Computed Lessons in Building a Nanobody Against a YjgF-Family Protein

The target is a putative translation initiation inhibitor of the YjgF family, from Congregibacter.

Target sequence: MYLKLFVFMTLACISLVSQSEELKPEYFSLRPEVEKAYGYIHAVKIGNDVKISGAVSMNDDGSPTAVGDIEQQMINVYADLQKVLEHYELGFSNVIVENVFTTDMAAFLEVSGDYRNKIYKGEFPTGSWLEVKGLALPEFMIEIELEAYSPH

Starting nanobody, numbered sequentially from its first residue: QVQLVESGGGLVQPGGSLRLSCAASGSTSPHDPKGWYRQAPGKQRELVAHIYVLGGTDYADSVKGRFTISRDNAKNTVYLQMNSLKPEDTAVYYCNERNPPPGPPSAGLGGAEESWGQGTQVTVSS

Computed backbone of the complex, before any changes:
């Protein structure tokens, strides 16, 4: 009687432990060929967490766009990030961290306020803004990386 | 370390053509962006053309329609085809390679590293 109860309790515990599922990463490439060439992927979702690599203003072939125009580069960067968020059925309201890397902080501060307020509607994420010596190519003036939370 | 060796320069008459080559060796990737710059005596080095990771190109306005950048990834070599040459194209032409760190665009060392060749002279004169 105790042996059968012990085995049943052991099997029930094993079943409960085995229902503690492994979270499976859901990867997404915005530009698969560029990302493969440089050895990264644009995003991953693991459970409720979405990690998003920094976006820069570029064509699908990896060439820079809006060269010398930080405002247009910023707009292009946010457009790419929107595509990544939409892939996971999210929006900027789900963003919890935003890190900005720019080669010209003064120019970024001048152009970003109204645009970011439109994007976040006054509910800003956490994050850091850093002036950097450069990005992967000299033509890139701004890069923005995000972390998002998926409630489902 | 990257080594870049240019060749194909020379003396040519106005309206003529030249093809420059730049062979890359060392710690380089055939996919790394490459470019051509030029410097005339007493002037600053200026961009001529770039070629990017998937073959996208960019040209200085002064050479658009006359010059074509291309590459052969198997030989890790970049070319500049120069047609309809003008005296104002006279310069030392330098090959450039941008060596971004692996990873996303923000990865690494606070900027792309660049490598330069020693240059090849192009002289366009009647």

The structures here are computed, and so is every outcome: each is a forecast of how binding shifts, not a laboratory measurement.

1. Problem: The starting nanobody serves as the template, the best design so far. One variant carries two changes, Gly56→Pro in the second binding loop (CDR2) and Ser106→Arg in the third (CDR3). How does it compare with the template? Solution: It underperforms in silico, so the template stays. In the template, Gly56 only grazes the target's Asp61, while Ser106 hydrogen-bonds to the target's Glu143 through both its backbone and its side chain. Neither Pro56 nor Arg106 is placed reliably against the target. Arginine's charge is opposite to that of Glu143, so charge alone would not predict this result. Its much greater size may be the difficulty, but the two changes are not separated.

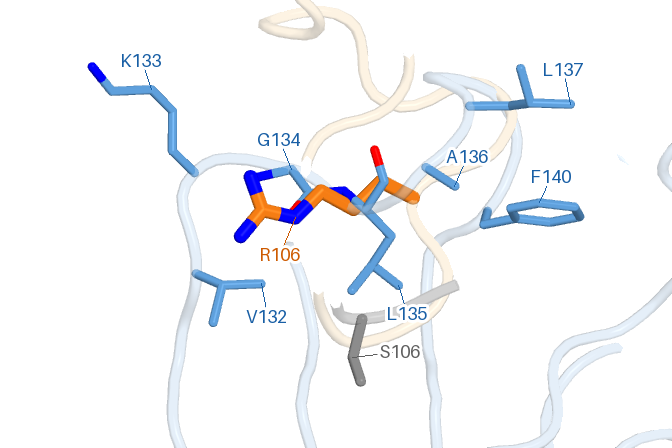
Ser106→Arg laid onto the earlier design's pose, with the old side chain gray, the new one orange and the target's residues blue, including Leu135, Ala136 and Leu137. Only one of the repeated predictions is pictured each time, with dashes for its possible hydrogen bonds; the text counts only contacts that most of the models share.

2. Problem: Two CDR3 residues change together, Ser106→Gly and Gly111→Pro. What happens when position 106 has no side chain at all and position 111 gains a ring? Solution: The variant performs on a par with the template in silico, and the template is kept. Both hydrogen bonds from Ser106 to the target's Glu143 disappear, and Gly106 makes only slight contact with Leu135, Ala136 and Glu143. Elsewhere, the binder's Tyr52 loses its hydrogen bond to the target's Glu139. On the other side of the ledger, Pro111 rests against Gly134, where Gly111 had only brushed Gly134 and Leu135. This new contact may offset the losses, though the pair cannot show how much each change contributes.

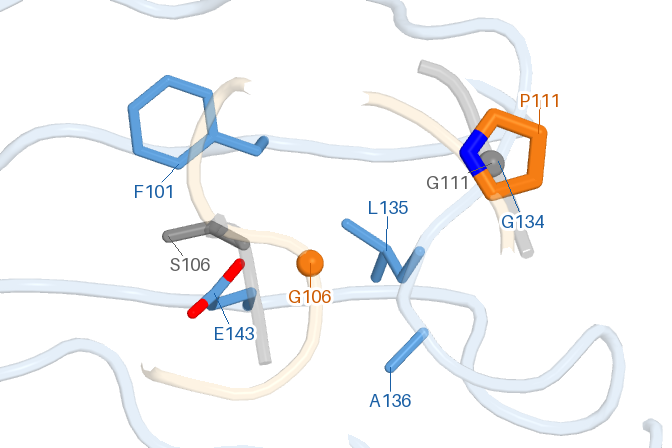
Ser106→Gly and Gly111→Pro, with the target's Gly134, Leu135, Ala136 and Glu143 among the residues drawn.

3. Problem: Near the end of CDR3, a single change removes one methyl group: Ala112→Gly. Does so small a trim register? Solution: It does, and the variant underperforms in silico, leaving the template in place. Ala112 has only a light contact with the target's Leu135 and Ala136, and Gly112 has no dependable placement there. One possible reason is the loss of a small nonpolar surface beside two nonpolar residues. The contact is so slight, however, that it explains the result only weakly.

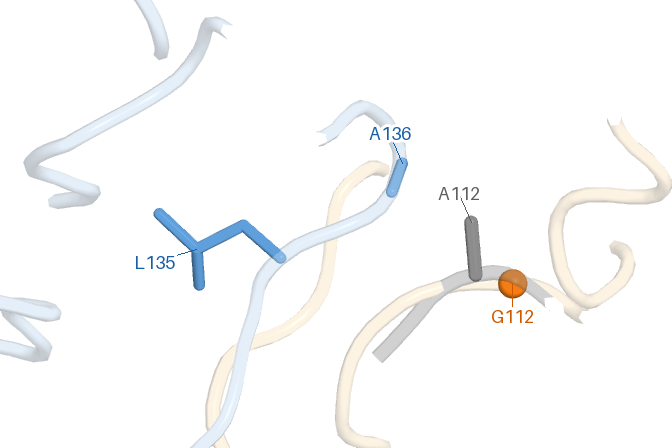
Ala112→Gly, with the target's Leu135 and Ala136.

4. Problem: Two loops change at once, with Pro33→Ile in CDR1 and Leu54→Lys in CDR2. Where does this pair leave the design? Solution: It underperforms in silico, and the template is retained. Pro33 lies against the target's Leu137. Leu54 nestles among Glu33, Val34 and Asp61, and its backbone pairs with that of Asp61 through a hydrogen bond. Neither replacement settles into a trustworthy position. Lysine might be expected to welcome two acidic neighbours, yet the prediction gives no sign of a benefit. Perhaps leucine's compact, nonpolar side chain suits this spot better, but the accompanying change at position 33 prevents a firm conclusion.

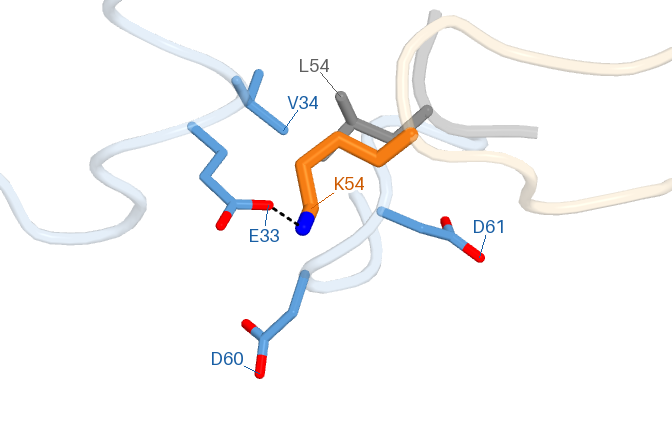
Leu54→Lys, with the target's Glu33, Val34, Asp60 and Asp61.

5. Problem: Gly103, in the middle of CDR3, has no side chain. How does the design respond to Gly103→Glu, made alone? Solution: The variant underperforms in silico, so the template carries on. Gly103 meets the target through its backbone, which shares a hydrogen bond with the backbone of Tyr38. With glutamate in its place, the residue no longer has a reliable position at the interface. The likely reason is that glutamate brings bulk to a place where the template has only backbone.

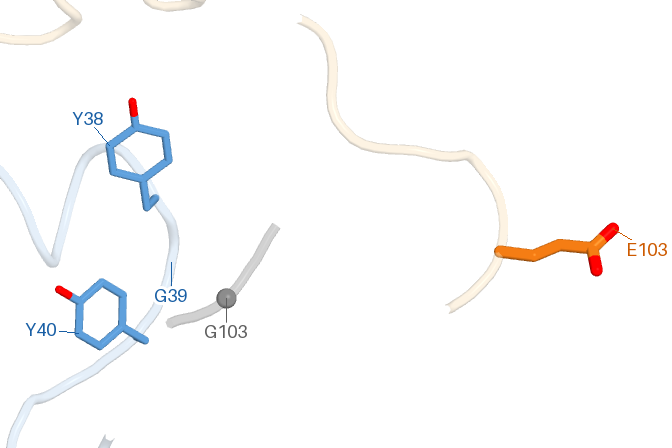
Gly103→Glu laid onto the earlier design's pose, with the target's Tyr38, Gly39 and Tyr40.

6. Problem: Two polar CDR3 residues are replaced together, Arg98→Ser and Ser106→Leu. How does the interface fare with a shorter side chain at one position and a greasier one at the other? Solution: This variant underperforms in silico, and the template is unchanged. Arg98 lies over the target's Leu137 and Pro138 and forms a salt bridge with Glu139. Ser106 holds Glu143 with its two hydrogen bonds. Neither new residue is placed with any certainty. Serine carries no charge to pair with Glu139, which may account for part of the loss, but the share due to Leu106 is unknown.

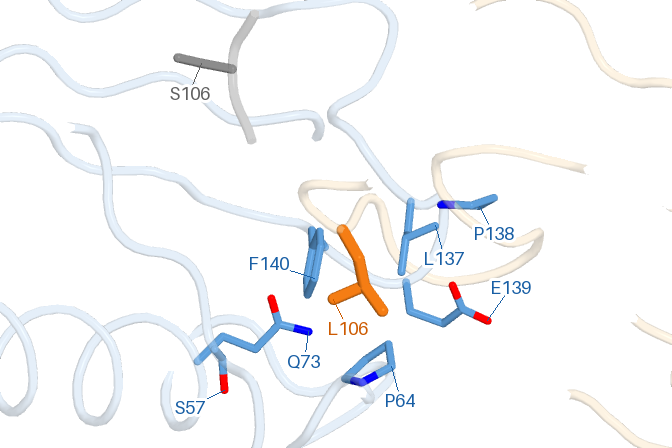
Ser106→Leu laid onto the earlier design's pose, with the target's Leu137, Pro138, Glu139 and Phe140 among the residues drawn.

7. Problem: CDR3 receives two tyrosines, through Pro105→Tyr and Gly110→Tyr. What do two large aromatic side chains do here? Solution: Together they underperform in silico, and the template remains. Pro105 sits against the target's Tyr40 and Val56, and its backbone hydrogen-bonds with that of Ala136. Gly110 merely skims Lys133 and Gly134. Both tyrosines lack a dependable pose. Bulk at position 110, where glycine had no side chain, is one suspect. Since the changes arrive together, this is no verdict on an aromatic residue at position 105.

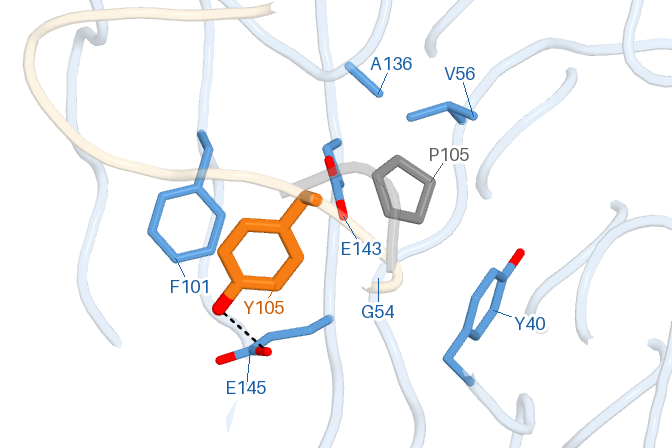
Pro105→Tyr, with the target's Tyr40, Val56, Ala136 and Glu143 among the residues drawn.

8. Problem: Arg98 is now changed by itself: Arg98→Tyr. Can an aromatic side chain take over from a charged one? Solution: Not according to the prediction, as the variant underperforms in silico and the template holds. Arg98 combines contact with the target's Leu137 and Pro138 with a salt bridge to Glu139. Tyr98 finds no dependable place among them. Tyrosine is neutral here and cannot replace that salt bridge, which is a reasonable explanation for the drop.

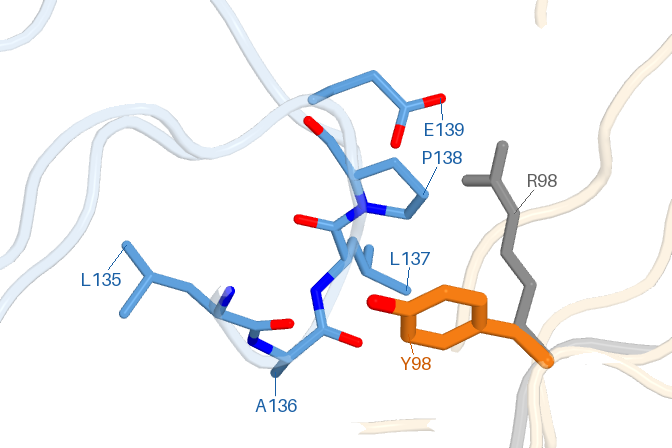
Arg98→Tyr laid onto the earlier design's pose, with the target's Leu135, Ala136, Leu137, Pro138 and Glu139.

9. Problem: CDR3 changes at two places, Pro102→Val and Ser106→Tyr. How does this combination rank? Solution: It underperforms in silico, so the template goes forward as before. Pro102 makes only passing contact with the target's Tyr38, whereas Ser106 hydrogen-bonds to Glu143 by backbone and side chain. The predicted positions of Val102 and Tyr106 are both unreliable. Tyrosine can still form hydrogen bonds, so lost polarity is not an obvious cause. Its size may be, though Val102 could also contribute.

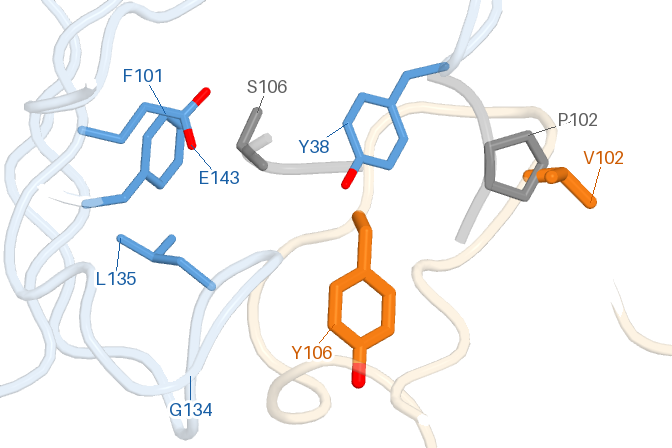
Pro102→Val and Ser106→Tyr laid onto the earlier design's pose, with the target's Tyr38, Leu135 and Glu143 among the residues drawn.

10. Problem: In CDR3, one nonpolar residue replaces another: Pro100→Val. Does the exchange matter? Solution: It does, and the variant outperforms the template in silico, becoming the new template. The contacts give a mixed account. Pro100 touches the target's Tyr38 and Ala136, while Val100 keeps only Tyr38. Elsewhere in the binder, Leu54 loses its backbone hydrogen bond with Asp61, and Arg98 no longer lies against Leu137. The one listed gain is a hydrogen bond from the backbone of the binder's His31 to the target's Tyr38. That bond may help, but the contacts alone do not fully explain the improvement.

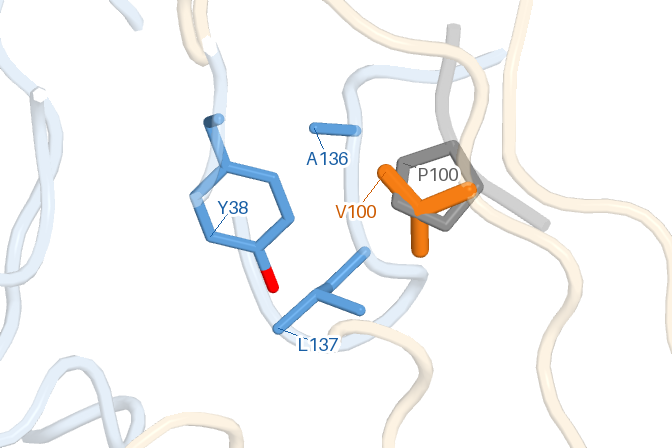
Pro100→Val, with the target's Tyr38, Ala136 and Leu137.

11. Problem: With Val100 now in the template, CDR3 takes two further changes, Ser106→Tyr and Gly110→Asp. What is the effect? Solution: The variant underperforms by a wide margin in silico, and the Val100 template stays. Ser106 still makes its two hydrogen bonds to the target's Glu143, and Gly110 lightly meets Gly134 and Leu135. Neither Tyr106 nor Asp110 is positioned with confidence. Both changes add side-chain bulk, which may be hard to fit, but the size of the drop cannot be divided between them.

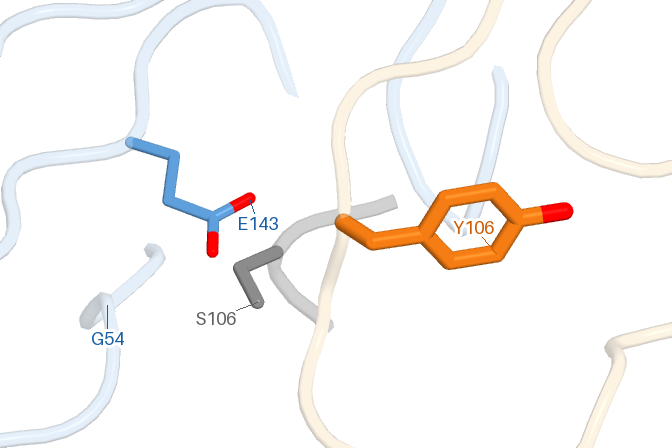
Ser106→Tyr, with the target's Gly54 and Glu143.

12. Problem: Another CDR3 glycine is changed alone: Gly108→Asp. What does a short, negatively charged side chain do there? Solution: It underperforms in silico, and the template is kept. Here the contacts offer no explanation. Gly108 lightly touches the target's Gly134 and Leu135, and Asp108 touches the same two residues plus Ala136, again lightly. On contacts alone, the variant looks no poorer than the template, so the cause remains open.

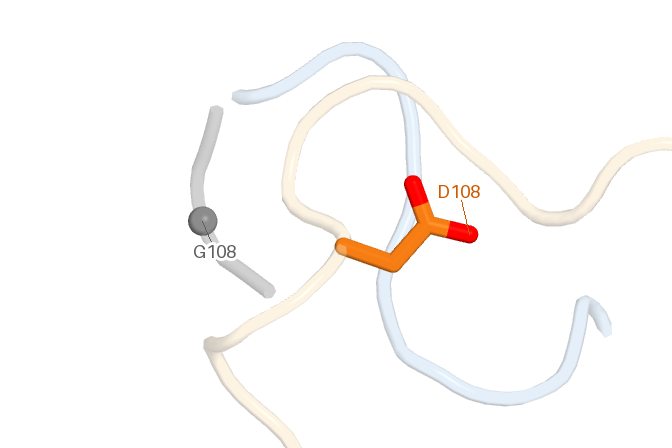
Gly108→Asp, with the old binder laid onto the new pose and no target residue close enough to be drawn.

13. Problem: Two prolines are replaced, Pro33→Arg in CDR1 and Pro105→Phe in CDR3. What do a charged and an aromatic side chain bring? Solution: The variant outperforms the template by a wide margin in silico and becomes the new template. Pro33 rests on the target's Leu137. Arg33 keeps that contact, reaches Glu139 and forms a salt bridge with it. Pro105 meets Tyr40 and Val56, whereas Phe105 lies among Val34, Tyr38, Tyr40, Val56, Met58, Ala136 and Phe140, with a backbone hydrogen bond to Ala136. Val100 also gains contact with Leu137, while Arg98 gives up its salt bridge with Glu139. The new charge pairing and the broad aromatic contact both look favourable, but their separate contributions are untested.

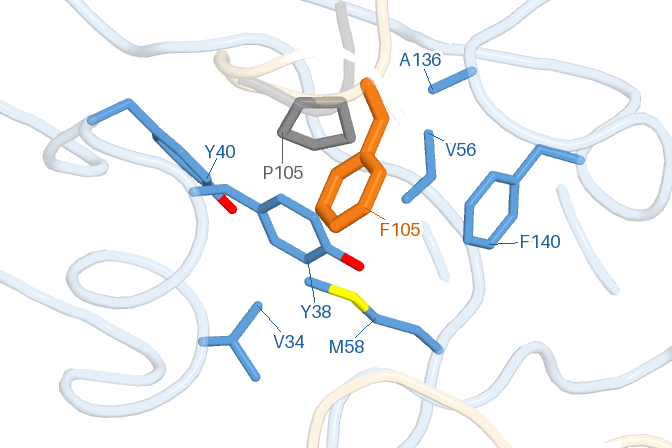
Pro105→Phe, with the target's Val34, Tyr38, Tyr40, Val56, Met58, Ala136 and Phe140.

14. Problem: The template now holds Arg33, Val100 and Phe105. In CDR2, what follows from the single change Leu54→Tyr? Solution: The variant underperforms by a wide margin in silico, and the template stands. Leu54 fits against the target's Glu33, Val34 and Asp61. Tyr54 is not placed dependably near any of them. Tyrosine is larger than leucine, and the space beside these residues may not accommodate it.

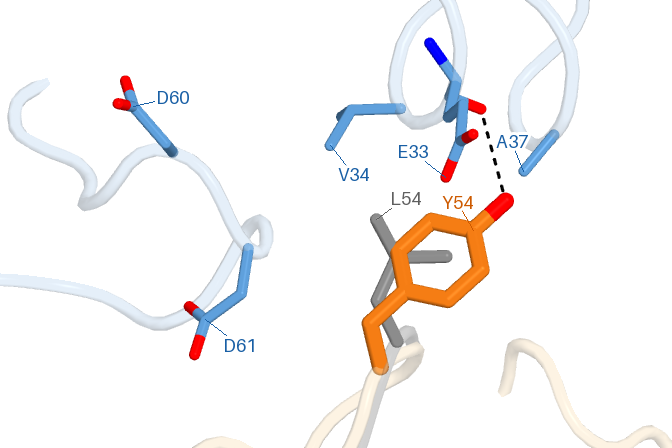
Leu54→Tyr, with the target's Glu33, Val34, Ala37, Asp60 and Asp61.

15. Problem: Two residues near the target's Tyr38 change together, His31→Phe in CDR1 and Phe105→Ile in CDR3. How does the design cope? Solution: It underperforms by a wide margin in silico, leaving the template as it was. The His31 side chain hydrogen-bonds to the backbone of the target's Ala37, its backbone hydrogen-bonds to Tyr38, and it lies against both residues. Phe105 has its wide set of nonpolar and aromatic neighbours. Neither Phe31 nor Ile105 has a reliable pose. Phenylalanine's side chain cannot make histidine's hydrogen bond, and isoleucine is not aromatic. Either loss could matter, and this variant does not tell them apart.

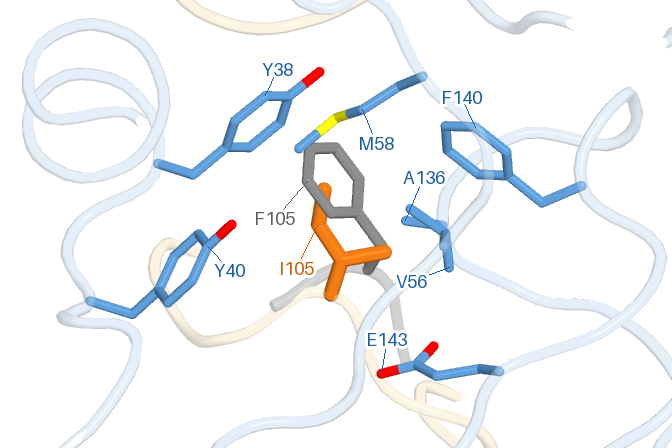
Phe105→Ile, with the target's Tyr38, Tyr40, Val56, Met58, Ala136, Phe140 and Glu143.

16. Problem: Two more CDR3 residues are altered, Pro101→Asp and Gly103→Pro. What becomes of this stretch of the loop? Solution: The variant underperforms by a wide margin in silico, and the template is retained. Pro101 makes fleeting contact with the target's Tyr38 and Ala136, while Gly103 shares a backbone hydrogen bond with Tyr38. Both replacements lack a trustworthy position. As with glutamate earlier, proline adds bulk where glycine has none, which may disturb this close backbone contact. Asp101 may also play a part.

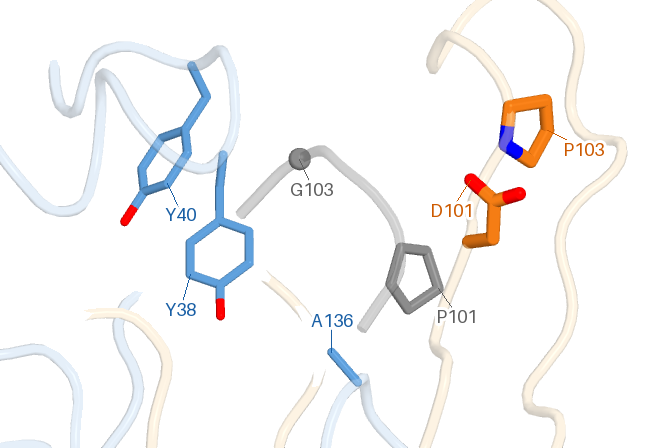
Pro101→Asp and Gly103→Pro laid onto the earlier design's pose, with the target's Tyr38, Tyr40 and Ala136.

17. Problem: CDR3 now receives a larger aromatic residue and a flexible nonpolar one, through Phe105→Trp and Gly108→Met. Is bigger better? Solution: The pair underperforms in silico, so the template with Phe105 and Gly108 remains. Trp105 keeps most of phenylalanine's neighbours, namely Val34, Tyr38, Val56, Met58, Ala136 and Phe140, as well as the backbone hydrogen bond with Ala136. It exchanges its nonpolar contact with Tyr40 for a hydrogen bond. Met108 has no lasting contact with the target, where Gly108 had lightly touched Gly134, Leu135 and Ala136. Since Trp105 fits plausibly, the contacts do not clearly explain the decline, and Met108 may share the blame.

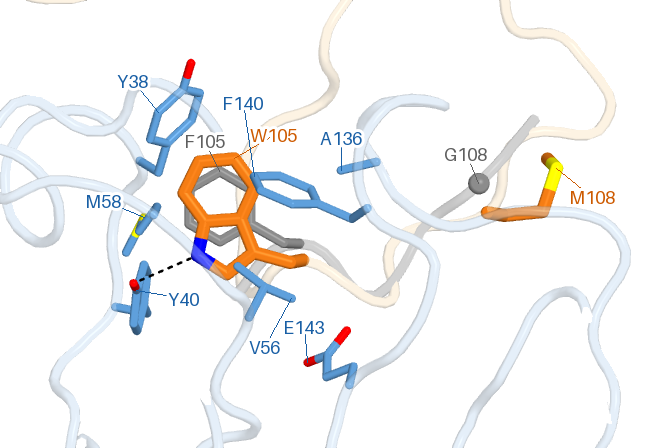
Phe105→Trp and Gly108→Met, with the target's Tyr38, Tyr40, Val56, Met58, Ala136, Phe140 and Glu143.

The overall best is the design from the thirteenth variant, with Arg33, Val100 and Phe105. It outperforms the starting nanobody by a wide margin in silico, and its predicted interface is held with moderate confidence.

Final design: QVQLVESGGGLVQPGGSLRLSCAASGSTSPHDRKGWYRQAPGKQRELVAHIYVLGGTDYADSVKGRFTISRDNAKNTVYLQMNSLKPEDTAVYYCNERNVPPGPFSAGLGGAEESWGQGTQVTVSS

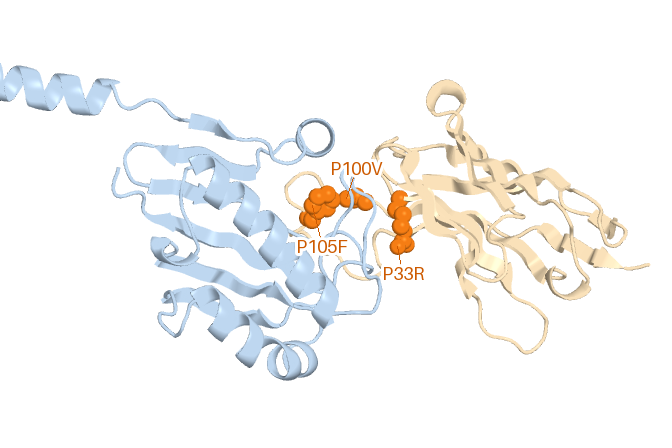
The whole final complex, with the target pale blue, the binder pale orange and the side chains that differ from the start shown as orange spheres.

What does this target want from a binder? The predictions favor a broad aromatic side chain at position 105, set among the target's Val34, Tyr38, Tyr40, Val56, Met58, Ala136 and Phe140. Phenylalanine is the best choice seen there. Tyrosine, isoleucine and tryptophan all appear in weaker variants, but always beside a second change.

They also favor a positive charge facing the target's Glu139. Arg98 supplies it at first, and Arg33 does so in the final design. Replacing Arg98 alone with tyrosine is unfavorable in the starting design, but that test is not repeated once Arg33 is present.

At position 54, keep leucine against Glu33, Val34 and Asp61: tyrosine alone is strongly unfavorable, and lysine fares poorly in company. At position 100, valine is preferred to proline, although the reason is unclear. His31 contacts Ala37 and Tyr38 and is worth keeping, with the caution that its only replacement comes paired with another change.

Elsewhere in CDR3, restraint is favored. Gly103 should stay, since glutamate alone is unfavorable and proline does badly in a pair. Gly108 and Ala112 also look best left alone. At position 106, arginine, leucine and tyrosine all occur in weaker variants, while glycine occurs in one that holds level, so a small residue seems the safer choice. Avoid adding bulk at position 110 as well, though that advice rests only on paired changes.